# Editing a minibinder against a NikR nickel-binding domain

The starting design is a 63-residue minibinder that meets its target along a strand and a helix. The target is the C-terminal nickel-binding domain of a NikR transcription factor from Candidatus Micrarchaeota. All structures and binding changes here are computed, and none is measured in a lab.

Target sequence: MEIISVSMDKGQLAELDRIQEKLGFGSRSKLLRATIDSMLNEYNVLESRRGHTDAVFTVTHASHGADSLSRLLNEFEDVIKTEVHQHHKSICLRVLISCGDAKRVKELFSHLKRTKGIRSVQVSVL

Starting design: GKIIYQVIRSIPASASKEEKFRTKMEVLALAEKQGDNWIYIRRPDGNGYVIYYAAVYEDPDDQ

Structure prediction before any mutation:
């Protein structure tokens, strides 16, 4: 077992303590482990896929990052069958229905996570 | 909200990546001229074509 230290601001630490108590985790460490496990499970579900894979990506980002993301998504038009892009002033939501070889779908996910200006990326593997 | 502008384009699914990108950017540019509250949809039509659609909605603050 290894012990690590992490730094957090007061506001973030207060939120962590509130959630830990409300959901009954019993300690900060147990909440952090559960959060890491949830993240790993989401990531590993897609990583374990082979052959044809259907996945839905939900992406939120600021409006000013739209051009670079549009170019990335055009490079993946072979797997992105449906794109919905809702723009409301400063906030963009994209829903991507992807169908293709698992290697290409994983590549798309990886590029989305690395794109500057993205606030969130979520994936649902079907 | 009310839709104040719509645009639709249809091109073959076999069209080049360049034509697909140009079509996407044309549709987005037309929508962006009309307002800040819009939706864009790219989808297959089931018949070998890809549909590029945008709709611009009335600003919610003006409702």
């Amino acid at each position: 077992m290894e012990i690590i230290s992490v730094s957090m601001d007061k506001g973030q630490l207060a939120e962590l303590d509130r959630i830990q108590e409300k959901l009954g985790f019993g300690s900060r460490s147990k909440l952090l482990r559960a959060t890491i496990d949830s993240m790993l499970n989401e990531y590993n579900v897609l990583e374990s896929r082979r052959g044809h894979t259907d996945a839905v990506f939900t992406v939120t980002h600021a409006s000013h990052g739209a051009d670079s993301l549009s170019r990335l998504l055009n490079e993946f038009e072979d797997v992105i069958k449906t794109e919905v892009h809702q723009h409301h002033k400063s906030i963009c939501l994209r829903v991507l229905i992807s169908c293709g070889d698992a290697k290409r779908v994983k590549e798309l996910f990886s590029h989305l996570k690395r794109t500057k200006g993205i606030r969130s990326v979520q994936v649902s593997v079907l | 909200g009310k839709i104040i502008y719509q645009v639709i384009r249809s091109i073959p699914a076999s069209a080049s990546k360049e034509e697909k990108f140009r079509t996407k950017m044309e549709v987005l540019a037309l929508a962006e001229k009309q307002g800040d509250n819009w939706i864009y949809i790219r989808r297959p039509d089931g018949n070998g074509y890809v549909i590029y659609y945008a709709a611009v909605y009335e600003d919610p603050d003006d409702q």

The binder's second strand pairs with a target strand: binder W38, Y40 and R42 make backbone hydrogen bonds to target H87, H85 and E83. Alongside, the binder's first helix brings K17, K20 and F21 against the target's helical stretch from S70 to E77.

Each step edits the working design, meaning the best one so far. Edited residues always belong to the binder.

## Step 1: K17R and W38H

Problem: Helix residue K17 touches target N74, E75 and E77, forming a salt bridge with E75. Strand residue W38 packs on target H85 and H87. What would you expect K17R with W38H to do to binding?

Solution: Predicted binding weakens greatly, and the edits are dropped. The binder has no reliable placement, so there are no new contacts to read. Arginine keeps the charge while histidine shrinks the ring, but this step cannot separate their effects.

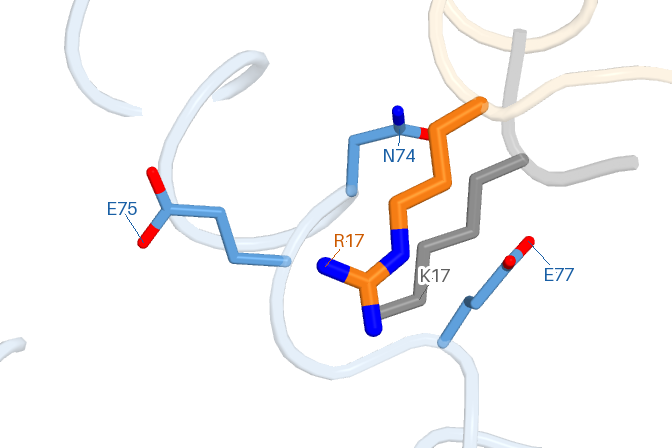
K17R near target N74, E75 and E77, with the old side chain gray, the new one orange and target residues blue. Each close-up shows one of several predicted models, with close polar atoms joined by dashes; the text follows the consensus of the predictions, so the two can differ.

## Step 2: F21Y

Problem: Helix residue F21 rests on target S70, R71 and N74. Does predicted binding go down after F21Y?

Solution: No, it goes up, and F21Y joins the working design. Y21 rests on the same three residues, so the contacts do not explain the gain. A ring with a hydroxyl may simply suit this polar surface.

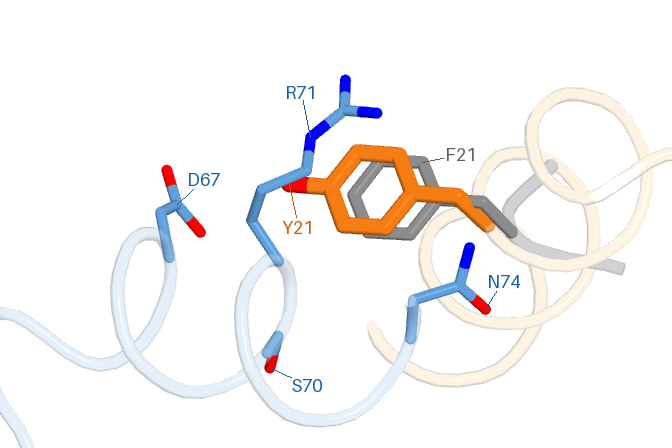
F21Y beside target D67, S70, R71 and N74.

## Step 3: K20E and W38S

Problem: Helix residue K20 forms a salt bridge with target E77, and W38 covers target H85 and H87. Does the binder attach better with K20E and W38S?

Solution: No, it is predicted to attach far less well, with no dependable pose. Both edits are discarded. Charge repulsion from E77 and loss of the large ring are each plausible causes.

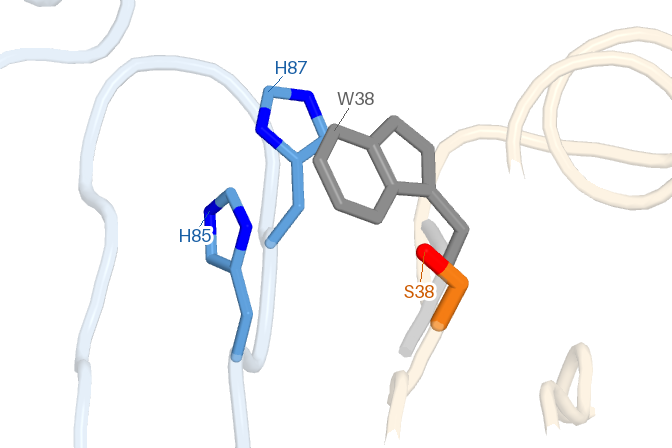
W38S beside target H85 and H87.

## Step 4: K24E and R43Q

Problem: Helix residue K24 forms a salt bridge with target E83 but sits near the positive target R94. Strand residue R43 only grazes target K81 and T82. What should K24E with R43Q do to binding?

Solution: The prediction is weaker binding, so neither stays. E24 hydrogen-bonds to target S70 and Q43 packs on T82, but E24 now faces E83 with a like charge. Binder R42 also loses its salt bridge to target E77, among other losses that may outweigh the new contacts.

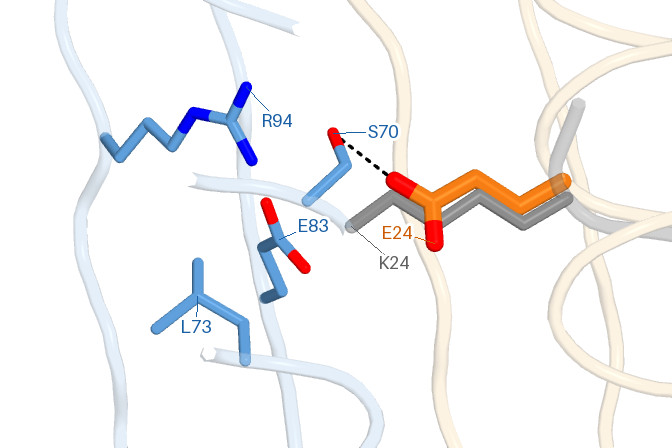
K24E among target S70, L73, E83 and R94.

## Step 5: K24M and Y40P

Problem: K24 pairs with target E83. Strand residue Y40 packs on target E83 and H85 and bonds to the H85 backbone. Does binding fall after K24M and Y40P?

Solution: Yes, predicted binding falls steeply, and the pair is rejected. No trustworthy pose emerges. Proline lacks the backbone NH used in strand pairing, which could explain this, though the methionine also removes a charge.

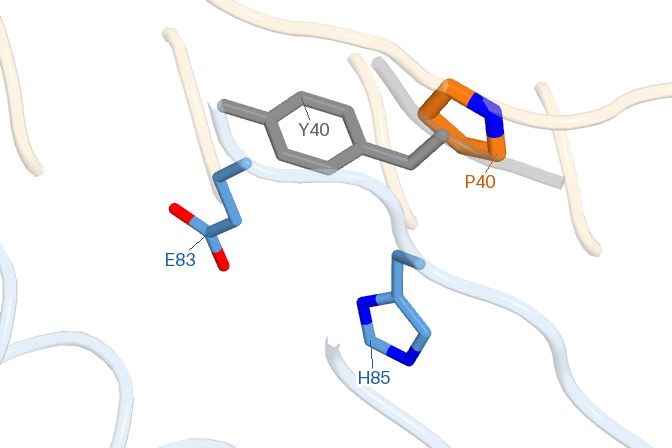
Y40P beside target E83 and H85.

## Step 6: K17E and K20H

Problem: K17 and K20 form salt bridges with target E75 and E77, respectively. Does the binder hold on better with K17E and K20H?

Solution: No, the modelled hold is much weaker, and the lysines stay. Neither new residue keeps a stable contact, and binder Y21 comes off target R71. This acidic patch probably favors positive partners.

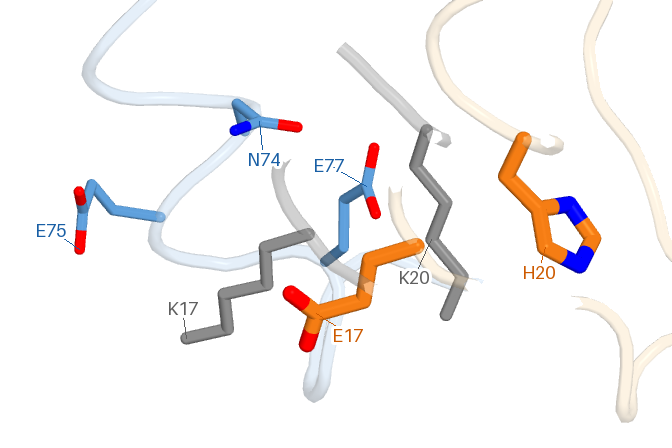
K17E and K20H near target N74, E75 and E77.

## Step 7: Y21R and K24E

Problem: Y21 lies on target S70, R71 and N74, while K24 pairs with target E83. How would you expect Y21R with K24E to affect binding?

Solution: They weaken it in the prediction and are set aside. R21 just brushes N74, and E24 puts a negative charge near E83. Binder R42 gains a salt bridge to E83, but binder K17 and K20 lose contacts, suggesting a less well seated helix.

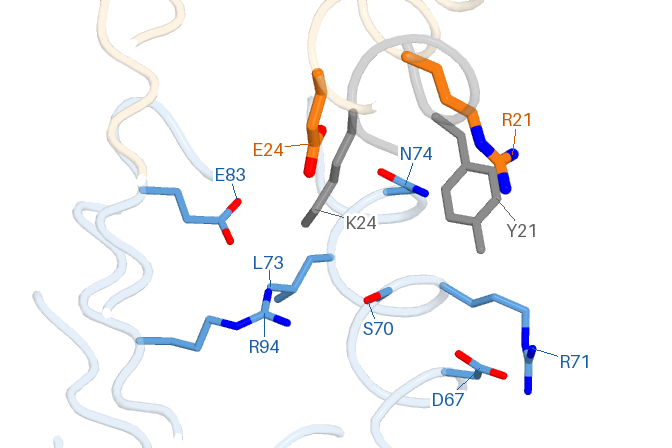
Y21R and K24E among target S70, R71, N74, E83 and R94.

## Step 8: K24G and L28Y

Problem: K24 sits near both target E83 and target R94. L28, a helical turn further on, makes no lasting target contact. Does binding drop after K24G and L28Y?

Solution: No, predicted binding rises, and both edits are carried forward. G24 has no stable contact, while Y28 packs on target H85 and hydrogen-bonds to it. Binder Y21 gains a backbone hydrogen bond with target N74, although binder Y40 stops packing on E83. Glycine may make room for the tyrosine, but neither edit is tested alone.

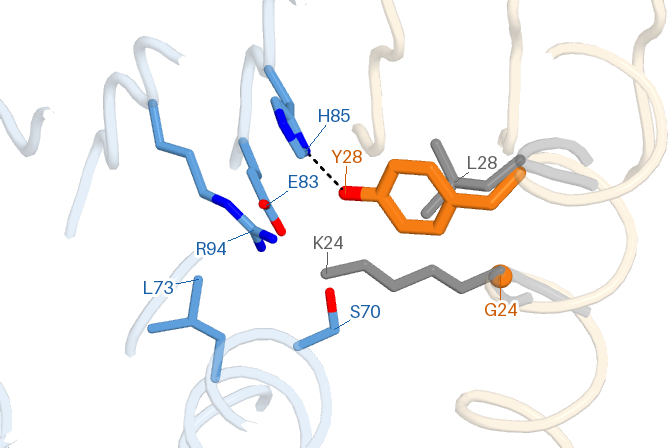
K24G and L28Y among target S70, L73, E83, H85 and R94.

## Step 9: M25Q and R43H

Problem: Helix residue M25 lightly touches target D67 and S70, and R43 now packs on target T82. Does the binder attach better with M25Q and R43H?

Solution: No, it is predicted to attach about as before, so the working design is unchanged. Both new residues keep the old contacts, which may be why little changes, even though binder R42 loses its salt bridge to target E77.

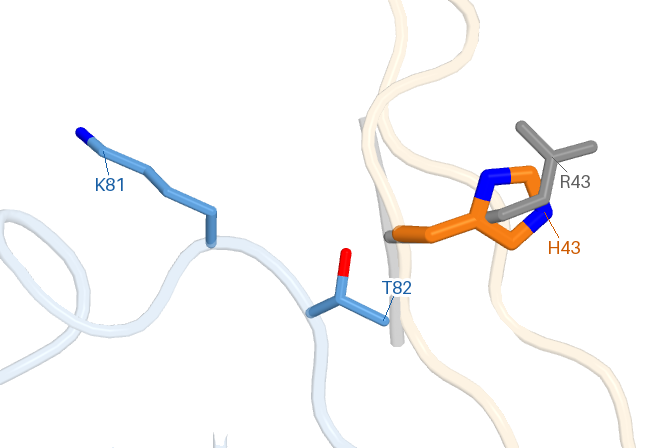
R43H beside target K81 and T82.

## Step 10: R42W and D61W

Problem: Strand residue R42 forms a salt bridge with target E77 and bonds to the backbones of target I80 and E83. Loop residue D61 pairs with target K89. What would R42W with D61W do to binding?

Solution: Predicted binding is far weaker, with no convincing pose, and the edits are dropped. Each trades a salt bridge for a bulky, uncharged ring, so either could be responsible.

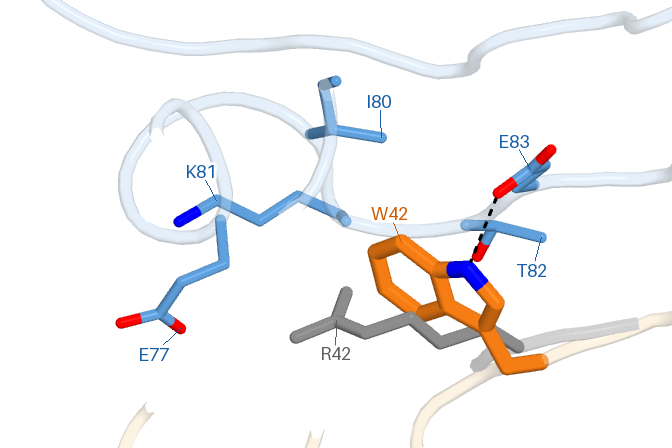
R42W near target E77, I80, K81, T82 and E83.

## Step 11: R43H and P44R

Problem: R43 packs on target T82, and its strand neighbour P44 makes only slight contact with target K81 and T82. Does binding go down after R43H and P44R?

Solution: No, it goes up in the prediction, and both enter the working design. H43 packs on K81 and hydrogen-bonds to T82. R44 makes a salt bridge and a hydrogen bond with target E77, packs on K81 and pairs with its backbone. Replacing proline frees a backbone NH, which probably extends the strand pairing, though the gain belongs to the two edits together.

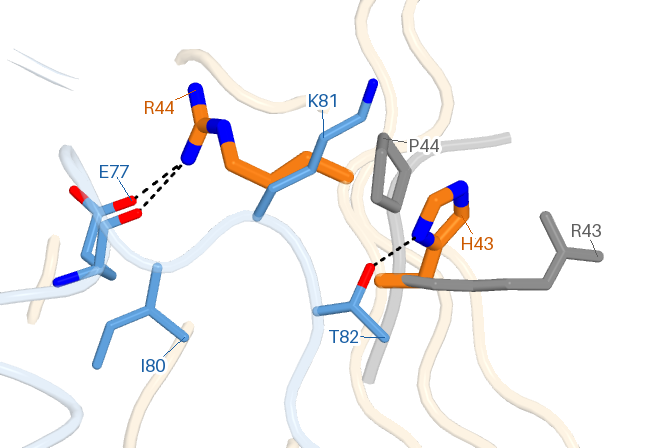
R43H and P44R among target E77, I80, K81 and T82.

## Step 12: K17R

Problem: K17 now hydrogen-bonds with target N74 and E75, packs on E77 and lies near the positive target R104. Does K17R alone make the binder attach better?

Solution: No, predicted attachment is about the same, and lysine stays. R17 adds salt bridges to target E77 and D78 but remains near R104, so extra contacts need not bring a gain. This tolerance hints that W38H caused the trouble in step 1, although the surrounding design has since changed.

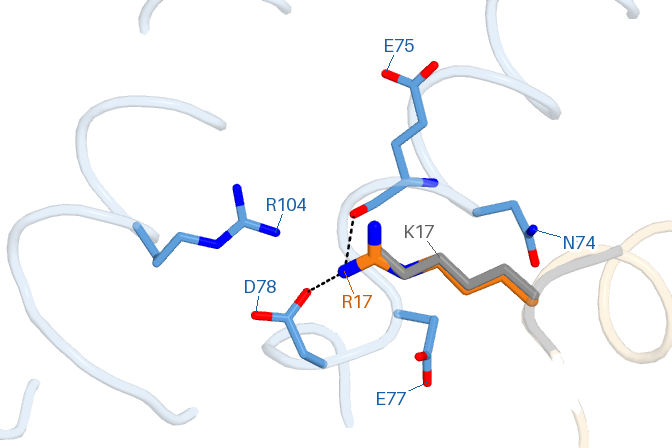
K17R among target N74, E75, E77, D78 and R104.

## Step 13: D36L and I39F

Problem: Loop residue D36 hydrogen-bonds to target H87 through its backbone, and strand residue I39 packs on target V84. What do you expect from D36L with I39F?

Solution: Computed binding weakens, and neither edit is kept. L36 retains the H87 bond and adds a backbone bond to target K89. F39 packs on target Q86 instead of V84, and binder I41 also leaves V84. Losing both contacts with this nonpolar residue may be the cost.

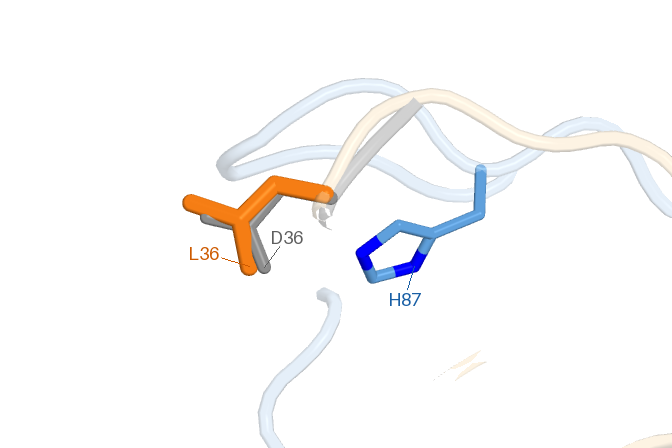
D36L beside target H87.

## Step 14: Y21D

Problem: Y21 packs on target R71 and N74, and its backbone bonds to N74. Does binding decline after Y21D?

Solution: Yes, predicted binding declines sharply, and tyrosine stays. The binder no longer finds a credible pose. Aspartate might seem a natural partner for R71, but this site appears to need the broad face of a ring.

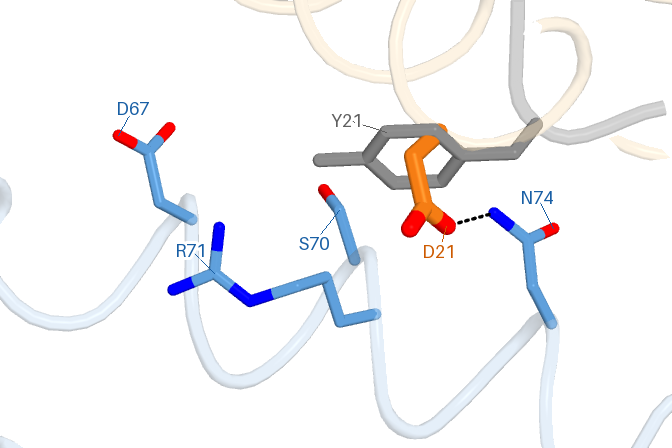
Y21D beside target D67, S70, R71 and N74.

## Step 15: R42H

Problem: R42 packs on target E77, forms a salt bridge with it and bonds to the backbones of target E77, I80 and E83. Does the binder attach better with R42H?

Solution: No, it is predicted to attach much less well, so arginine stays. H42 keeps only the backbone pairing with E83, and binder I41 and H43 lose their packing on target V84 and K81. Histidine, shorter and mostly neutral, probably cannot match arginine's reach and charge.

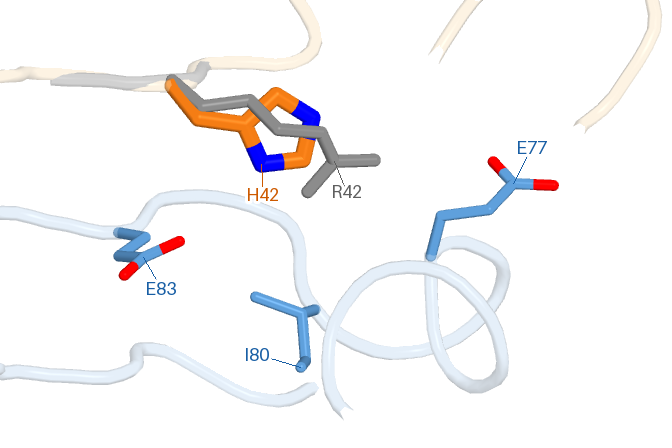
R42H near target E77, I80 and E83.

## Step 16: Y40H

Problem: Y40 pairs with the backbone of target H85 and packs on that residue. What should Y40H do to binding?

Solution: It weakens predicted binding and is dropped. H40 keeps the backbone bond but loses the packing, suggesting that strand pairing works best here with a large ring covering H85.

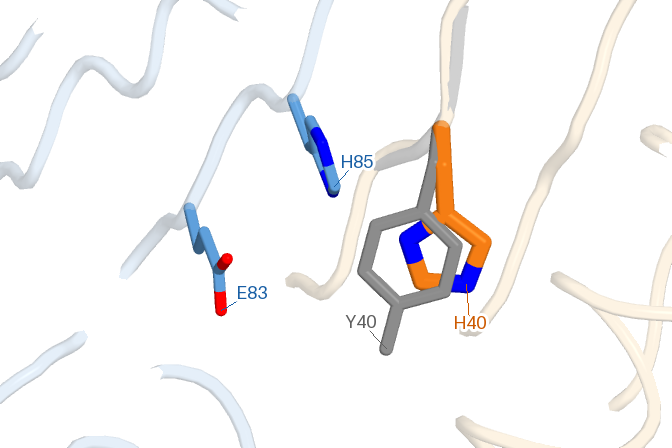
Y40H beside target E83 and H85.

## Step 17: Y28S and Y40N

Problem: Y28 and Y40 both pack on target H85, and both hydrogen-bond with it. Does binding go down after Y28S and Y40N?

Solution: Yes, it goes down in the prediction, and both tyrosines remain. S28 has no lasting contact and N40 keeps only the backbone bond. Binder I39 gains packing on target Q86, which apparently cannot make up for uncovering H85.

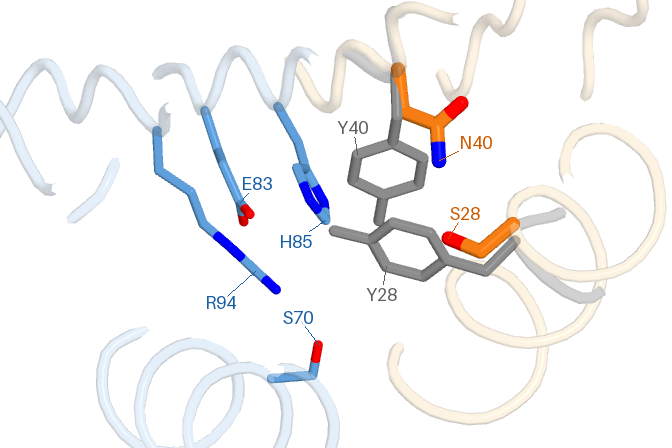
Y28S and Y40N among target S70, E83, H85 and R94.

## Step 18: Y21R and Y28E

Problem: Y21 packs on target R71 and N74, while Y28 packs on and hydrogen-bonds to target H85. Does the binder attach better with Y21R and Y28E?

Solution: No, modelled attachment is far poorer, and the pair is discarded. R21 keeps its contacts with N74 but loses R71, whose charge it shares. E28 keeps a hydrogen bond to H85 without the packing. Hydrogen bonds alone seem a poor substitute for the two rings.

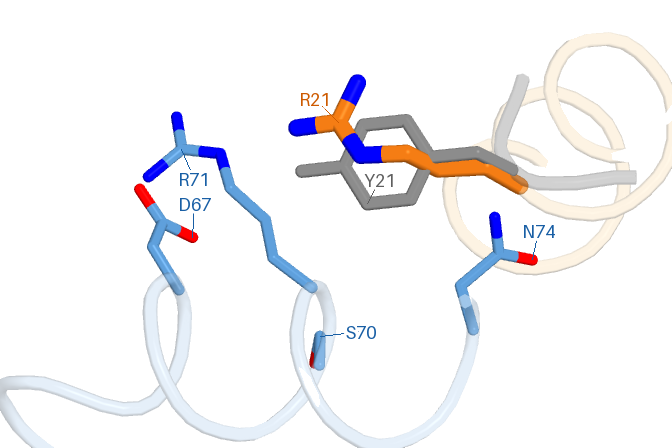
Y21R beside target D67, S70, R71 and N74.

## Step 19: K17Y

Problem: K17 bonds to target N74 through its own backbone, bonds to the backbone of target E75 and packs on target E77. What would you expect K17Y to do to binding?

Solution: Predicted binding weakens, so lysine stays. Y17 keeps the N74 bond and the E77 packing but loses the bond to E75. Since arginine is tolerated here, this acidic patch probably prefers a flexible, positive side chain.

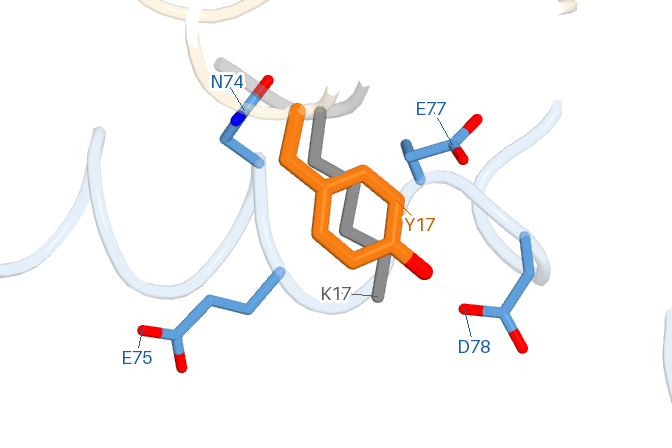
K17Y among target N74, E75, E77 and D78.

## The final design

The best design overall comes from step 11 and carries F21Y, K24G, L28Y, R43H and P44R. It is predicted to bind far better than the starting design, and its interface is modelled with confidence.

Final design: GKIIYQVIRSIPASASKEEKYRTGMEVYALAEKQGDNWIYIRHRDGNGYVIYYAAVYEDPDDQ

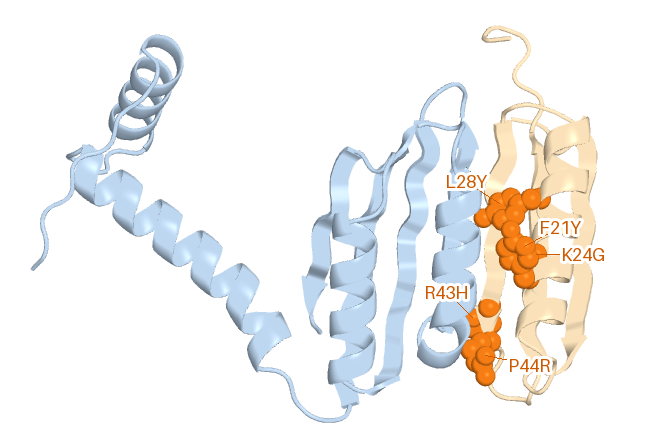
The final complex, with the target pale blue, the binder pale orange and the side chains that differ from the start as orange spheres.

## What this target wants from a binder

The predictions favor a binder strand that pairs with the target from K81 to H87, through binder positions 38, 40, 42 and 44. Proline is best avoided at these pairing positions. Binder I39 and I41 supply nonpolar packing on target V84, and H43 lies against target K81 and T82.

They favor large aromatic side chains in two places. Binder Y21 covers target R71 and N74, where tyrosine outdoes phenylalanine. Binder Y28, W38 and Y40 gather around target H85, with W38 also covering H87. Single edits support the rings at 21 and 40, while the evidence for 28 and 38 comes from paired edits, as does that for glycine at 24.

They also favor long, positive side chains around target E77: arginine at binder 42, lysine or arginine at 17 and, on evidence from paired edits, lysine at 20 and arginine at 44. Avoid acidic residues facing target E75, E77 or E83, and avoid trading the rings for small or charged side chains, even when a hydrogen bond survives.